The starting design is a 63-residue minibinder that lays two helices and their connecting loop against an HPr family protein of the phosphotransferase system from Desulfomonile tiedjei.

Target: MILNYELLETKLTVSNELGLHARVATMMVQAMQNYSSQVTLVKDGVEVDARSVLGLLLLAATPGCEITVRAYGPDSEQAIQEISRLIQNEEPEKG

Starting design: SDSKEIKKIVIKTFREFFKKAKELVKEIMKELGDEYDEDEPELYKLFEEEGERMLKKLEELLQ

The predicted pose of the binder on its target:
């Protein structure tokens, strides 16, 4: 059995209203529990684990900044899609 | 020995650092108008788990 995974790397713009703040960071750490891939976020040469709530918050990814997401593992594509949803597509809903 | 004293200093410094990091996060959340207290149980749990994991790893590295 050969266990080879492709390292996926994609560049995303933080477009949600408050950036990578406490709620998004919590949701991201919780969401990563559903995936087996190793996932990191990179900003300005600083790399943090997507499963580290402290690292995510201290990354200080504000709206408009760009980050690189790196994922390695069997579900890396799905993990990246979930991160993209959390940092780009969080929209307020008004009834 | 000197090795044991260095380890104690490093562990103490890490605990102070982690405490200050949590305080900084609270300041950031306050400035952003984040409703931190409503989500505090889950975030707090994640912080404490991360801190314990980092401390255990640090202790392993210091042997």
């Amino acid at each position: 059995m050969i266990l080879n995974y492709e390292l996926l790397e994609t560049k995303l713009t933080v477009s949600n209203e408050l950036g990578l703040h406490a709620r998004v960071a919590t949701m991201m750490v919780q969401a990563m529990q559903n995936y087996s891939s190793q996932v990191t976020l990179v900003k300005d040469g600083v790399e943090v684990d997507a499963r580290s709530v402290l690292g995510l918050l201290l990354l200080a990814a504000t709206p408009g900044c760009e980050i690189t997401v790196r994922a390695y593992g069997p579900d890396s594509e799905q993990a990246i899609q979930e991160i993209s949803r959390l940092i780009q597509n969080e929209e307020p809903e008004k009834g | 020995s000197d090795s044991k004293e260095i380890k104690k200093i490093v562990i103490k410094t890490f605990r102070e650092f982690f405490k200050k990091a949590k305080e900084l996060v609270k300041e950031i959340m306050k400035e952003l108008g984040d409703e931190y207290d409503e989500d505090e149980p889950e975030l707090y749990k994640l912080f404490e788990e991360e801190g314990e994991r980092m401390l255990k790893k640090l202790e392993e590295l210091l042997q």

On the binder's first helix, Ala21, Val25 and Met29 meet the target's Leu54, Leu57 and Ala22, respectively, while Asp34 in the loop rests against the target's His21 and Ala22. On the second helix, Leu46 covers the target's Thr26, Val29 and Val53, and Phe47 covers its Val53, Leu54 and Leu57. The binder's Glu42 hydrogen-bonds to the target's Gln30, and Glu50 to the target's Ser52 and the backbone of Val53 and Leu54. All structures and binding outcomes here are computed, not measured.

Round 1 puts valine in place of Ile11 and phenylalanine in place of Leu43. Predicted engagement with the target remains about steady, and neither mutation is kept. Position 11 makes no lasting target contact either way. Leu43 only grazes the target, whereas the larger ring settles against its Ala22, Val53 and Leu57, without an evident payoff.

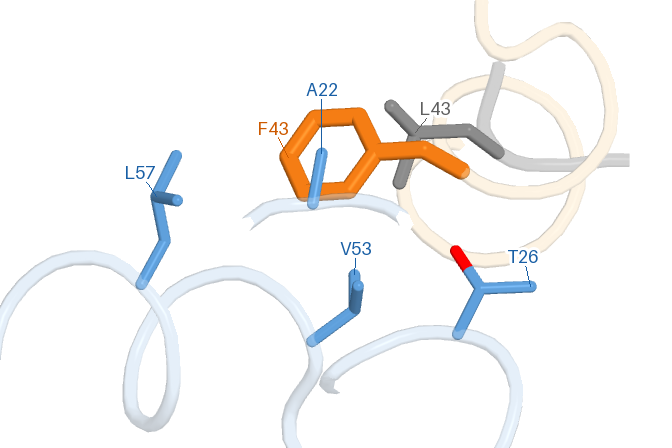
Phenylalanine in place of Leu43 near target Ala22, Thr26, Val53 and Leu57, with the old side chain gray, the new one orange and the target blue. The close-ups each come from a single predicted structure, whose polar contacts are dashed; the discussion ignores those that don't recur across predictions.

Round 2 tries phenylalanine in place of Leu43 with threonine in place of Phe47. The complex is predicted to form less readily, and no reliable pose emerges. Since Phe43 is tolerated in round 1, suspicion falls on threonine, probably too small and polar to cover the target's Val53, Leu54 and Leu57.

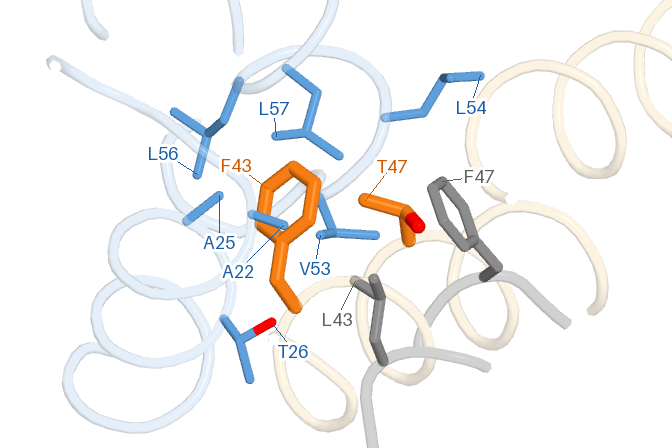
Thr47 and Phe43 overlaid on the earlier pose, near target Ala22, Val53, Leu54 and Leu57.

Round 3 brings tyrosine in place of Glu42 and phenylalanine in place of Leu46. The binder is expected to bind less tightly, and its placement becomes uncertain. Tyrosine may forfeit the hydrogen bond to the target's Gln30, or phenylalanine may crowd the target's Thr26, Val29 and Val53.

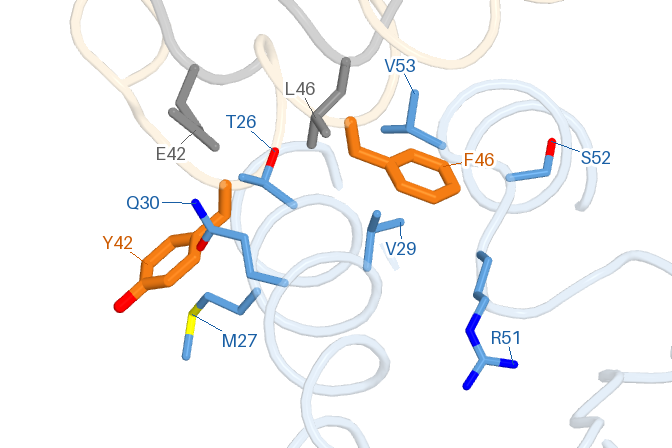
Phe46 and Tyr42 overlaid on the earlier pose, near target Thr26, Val29, Gln30 and Val53.

Round 4 has leucine in place of Asp34 and glutamine in place of Glu50. The model suggests worse binding and cannot settle on a pose. Leucine changes the loop residue beside the target's His21. Glutamine removes a charge that probably suits the backbone NH groups of the target's Val53 and Leu54, at the start of a helix. Either could be responsible.

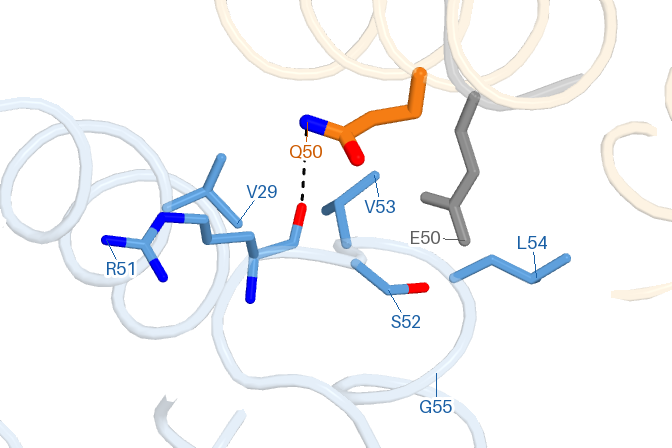
Glutamine in place of Glu50, near target Ser52, Val53 and Leu54.

Round 5 places leucine in place of Phe18 and lysine in place of Glu50. Predicted engagement fades, with no dependable docking. Phe18 only brushes the target's Leu54, so lysine is the likelier cause: it cannot accept the hydrogen bonds that glutamate takes from the target backbone.

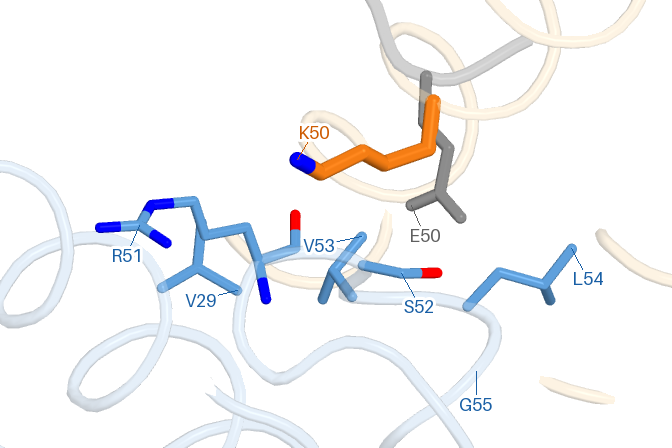
Lys50 overlaid on the earlier pose, near target Ser52, Val53 and Leu54.

Round 6 pairs valine in place of Ile11 with aspartate in place of Glu50. The complex is predicted to form far more readily, and this becomes the best design so far. Asp50 keeps the hydrogen bonds to the target's Ser52 and the backbone of Val53 and Leu54. Elsewhere, the binder's Val25 gains the target's Leu54, Leu32 reaches its Thr62, and Met29 shifts from its Ala22 to Leu57. Val11 still makes no steady contact, so the shorter, less flexible acid plausibly seats the binder better, though it is never tested alone.

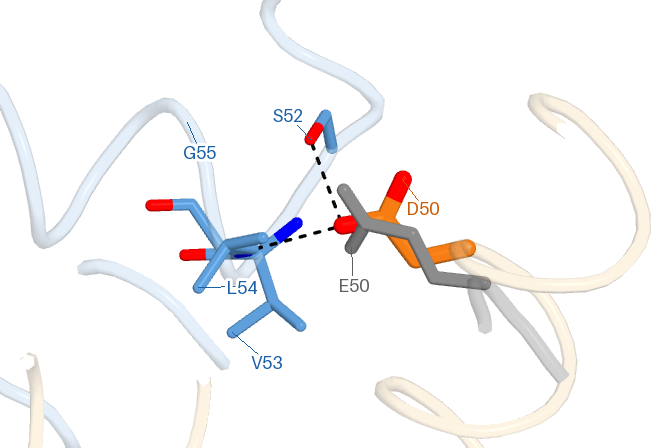
Aspartate in place of Glu50, near target Ser52, Val53, Leu54 and Gly55.

Round 7, built on the design with Val11 and Asp50, puts tyrosine in place of Phe47 and valine in place of Met54. The binder is expected to bind far less tightly, and no trustworthy pose is found. Tyrosine may force a hydroxyl against the target's nonpolar Val53 and Leu54. The binder's Met54 only skims the target, but valine is a poorer helix former and could also contribute.

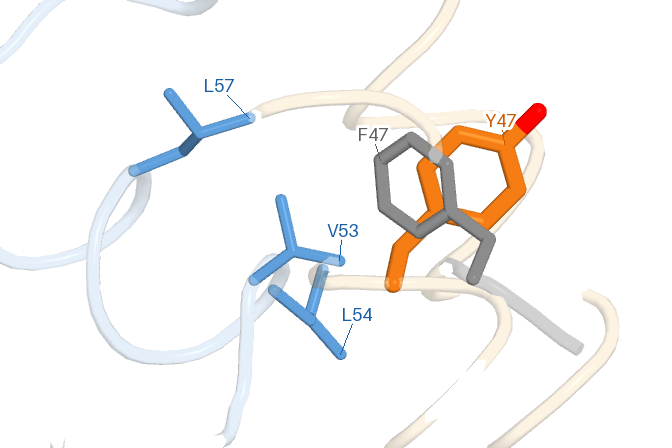
Tyr47 overlaid on the earlier pose, near target Val53, Leu54 and Leu57.

Round 8 tries valine in place of Ala21 and serine in place of Arg53. Modelled binding is much worse, and the docking is unresolved. Ala21 lies against the target's Leu54, where a branched side chain may not fit. Serine is probably too short to replace the hydrogen bond from Arg53 to the backbone of the target's Arg51.

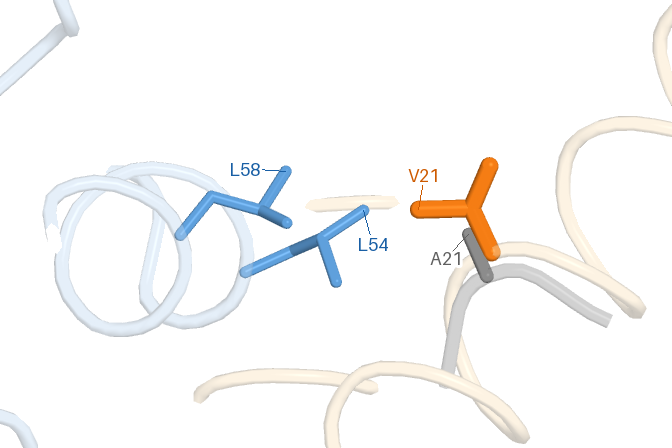
Val21 overlaid on the earlier pose, near target Leu54 and Leu58.

Round 9 brings glutamate in place of Asp34 and leucine in place of Glu42. Predicted engagement fades sharply, leaving no convincing pose. Asp34 now touches the target's His21 and hydrogen-bonds to the backbone of its Ala22, a geometry the longer acid may miss. Glu42 only lightly meets the target's Thr26 and Gln30 here, so its contacts say little about the loss.

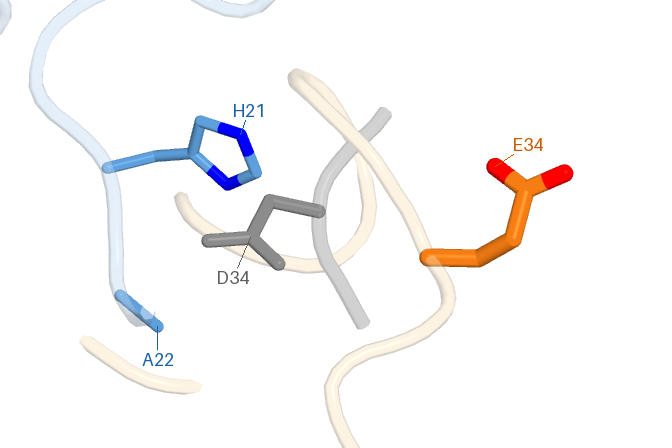
Glutamate in place of Asp34, near target His21 and Ala22.

Round 10 has glutamine in place of both Leu32 and Arg53. The complex is predicted to form far less readily. Gln32 hardly reaches the target's Ala60 and Thr62, which leucine covered, and Gln53 loses the bond to the backbone of the target's Arg51. The binder's Met29 and Tyr36 also leave the target's Leu57. New contacts, including binder Leu24 and Ile28 on the target's Leu58, apparently do not compensate.

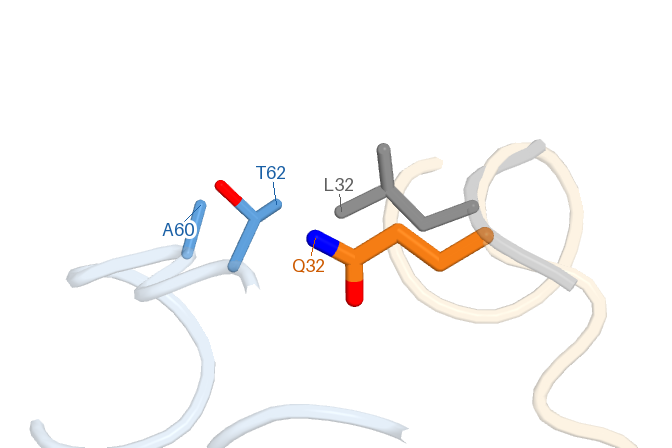
Glutamine in place of Leu32, near target Ala60 and Thr62.

Round 11 uses tyrosine in place of Phe18 and leucine in place of Met54. The binder is expected to bind much less tightly. Tyr18 rests on the target's Leu54 as phenylalanine did, while the new leucine loses methionine's faint contact with the target's Ser52 and Leu54. The binder's Asp50 also loses its bond to the backbone of the target's Val53, suggesting that nearby changes can disturb this anchor.

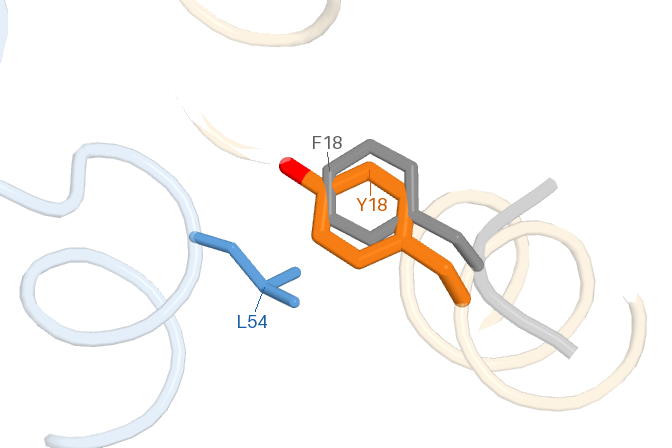
Tyrosine in place of Phe18, near target Leu54.

Round 12 puts tyrosine in place of both Ala21 and Lys57. The model points to far worse binding and gives no firm placement. Lys57 has no lasting target contact, so a large ring crowding the target's Leu54 from position 21 is the likelier explanation, consistent with the valine in round 8.

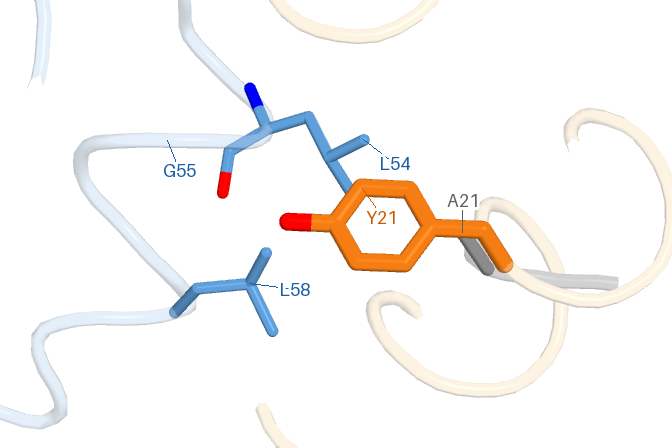
Tyr21 overlaid on the earlier pose, near target Leu54, Gly55 and Leu58.

Round 13 tries leucine in place of Met29 and methionine in place of Asp34. Predicted engagement intensifies, making this the best design so far. Leu29 keeps the target's Leu57 and adds its Ala60. Met34 gives up the bond to the target's Ala22 backbone but spreads across its Gly19, Leu20, His21 and Thr62. The binder's Ala21 loses contact with the target's Leu54. Broader nonpolar coverage probably explains the gain, and an unbranched, flexible chain may fit the target's loops in a way that leucine or glutamate at position 34 does not. Neither mutation is tested alone.

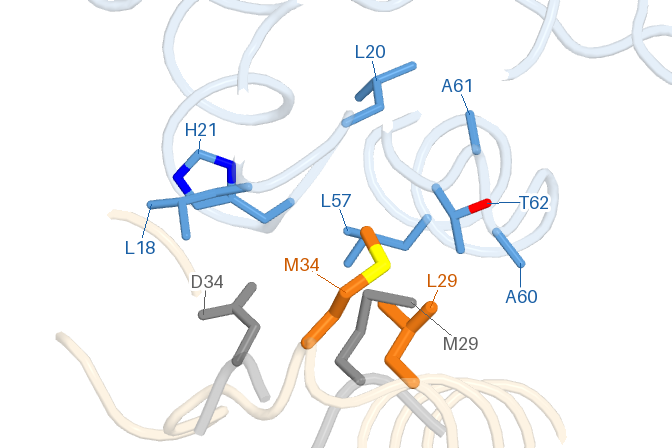
Met34 and Leu29 near target Leu20, His21, Leu57, Ala60 and Thr62.

Round 14, with Leu29 and Met34 carried forward, brings serine in place of Asp50 and lysine in place of Arg53. The complex is predicted to form far less readily, with no secure pose. Serine lacks the carboxylate that bonds to the target's Ser52 and neighboring backbone. Lysine keeps the positive charge but may not reproduce arginine's hydrogen bond and packing at the target's Arg51.

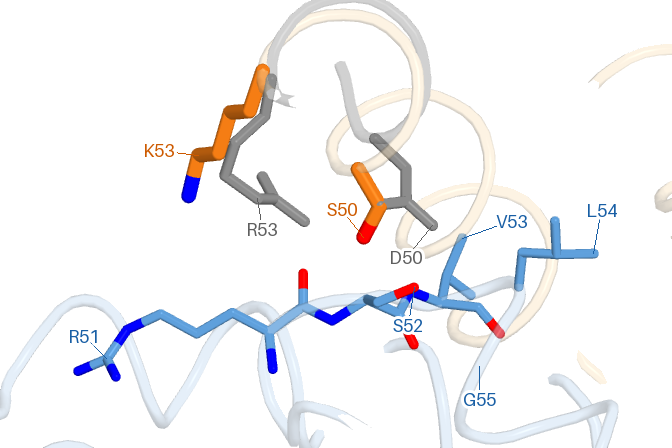
Ser50 and Lys53 overlaid on the earlier pose, near target Arg51, Ser52, Val53 and Leu54.

Round 15 has glutamate in place of Lys22 and arginine in place of Glu42. The binder is expected to bind far less tightly, and its position is ill defined. Both mutations reverse a charge. Lys22 only grazes the target's Leu54, whereas Glu42 hydrogen-bonds to the target's Gln30 in the best design so far, so arginine may be the costlier change.

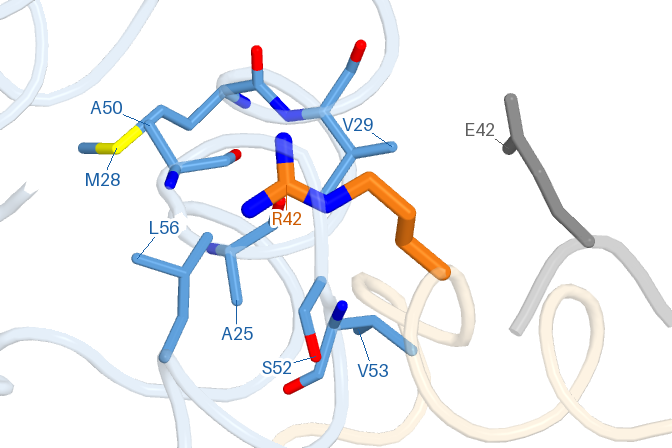
Arg42 overlaid on the earlier pose, near target Ala25, Val29, Ser52 and Val53.

Round 16 uses phenylalanine in place of Leu32 and serine in place of Met54. Modelled binding is much worse, without a credible pose. The ring may be too bulky where leucine meets the target's Thr62. Met54 only brushes the target's Ser52, yet every variant replacing it fares badly, hinting at a supporting role that its contacts do not reveal.

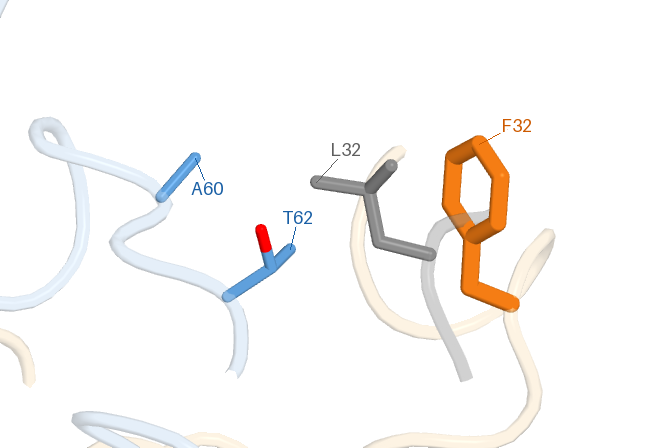
Phe32 overlaid on the earlier pose, near target Ala60 and Thr62.

Round 17 puts glutamine in place of Val25 and valine in place of Leu29. Predicted engagement fades steeply, and no reliable arrangement is found. Glutamine brings a polar amide to the target's Leu54, Leu57 and Leu58, where Val25 nestles, and the shorter Val29 may fall short of the target's Leu57 and Ala60.

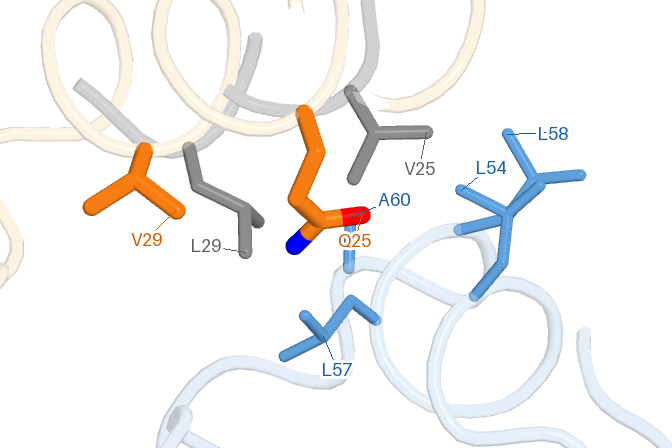
Gln25 and Val29 overlaid on the earlier pose, near target Leu54, Leu57, Leu58 and Ala60.

The best design overall comes from round 13 and carries Val11, Leu29, Met34 and Asp50. It is predicted to bind far better than the start, with a confidently modelled interface.

Final design: SDSKEIKKIVVKTFREFFKKAKELVKEILKELGMEYDEDEPELYKLFEEDGERMLKKLEELLQ

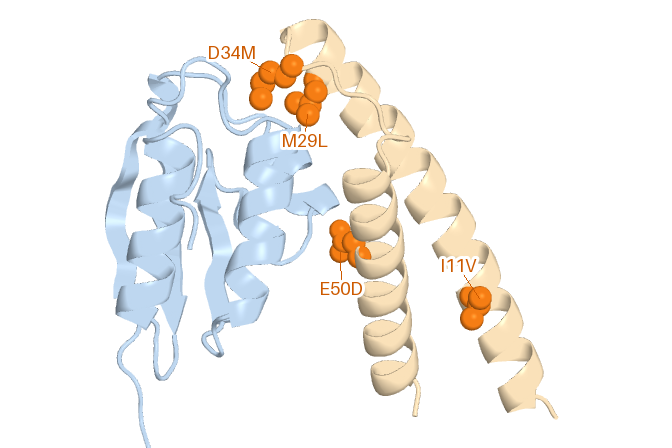
The whole final complex, with the target pale blue, the binder pale orange and side chains that differ from the start as orange spheres.

For this target, the predictions favor a nonpolar surface beside a precise polar anchor. The binder's Phe18, Val25, Leu29 and Phe47 together cover the target's Val53, Leu54, Leu57 and Leu58, and Leu46 extends the patch to its Thr26 and Val29. Near the binder's loop, Leu32, a flexible Met34 and Tyr36 cover the target's Gly19 to Ala22 and Thr62. The anchor is a short acid, Asp50, bonded to the target's Ser52 and the backbone of Val53 and Leu54. It is supported by binder Arg53 at the target's Arg51 backbone and binder Glu42 at the target's Gln30.

The predictions disfavor removing the acid at binder position 42 or 50, replacing Arg53 or Met54, putting polar groups at 25, 32 or 47, and adding bulk at 21, 32 or 46. Every round changes residues in pairs, so these preferences for individual positions remain inferences.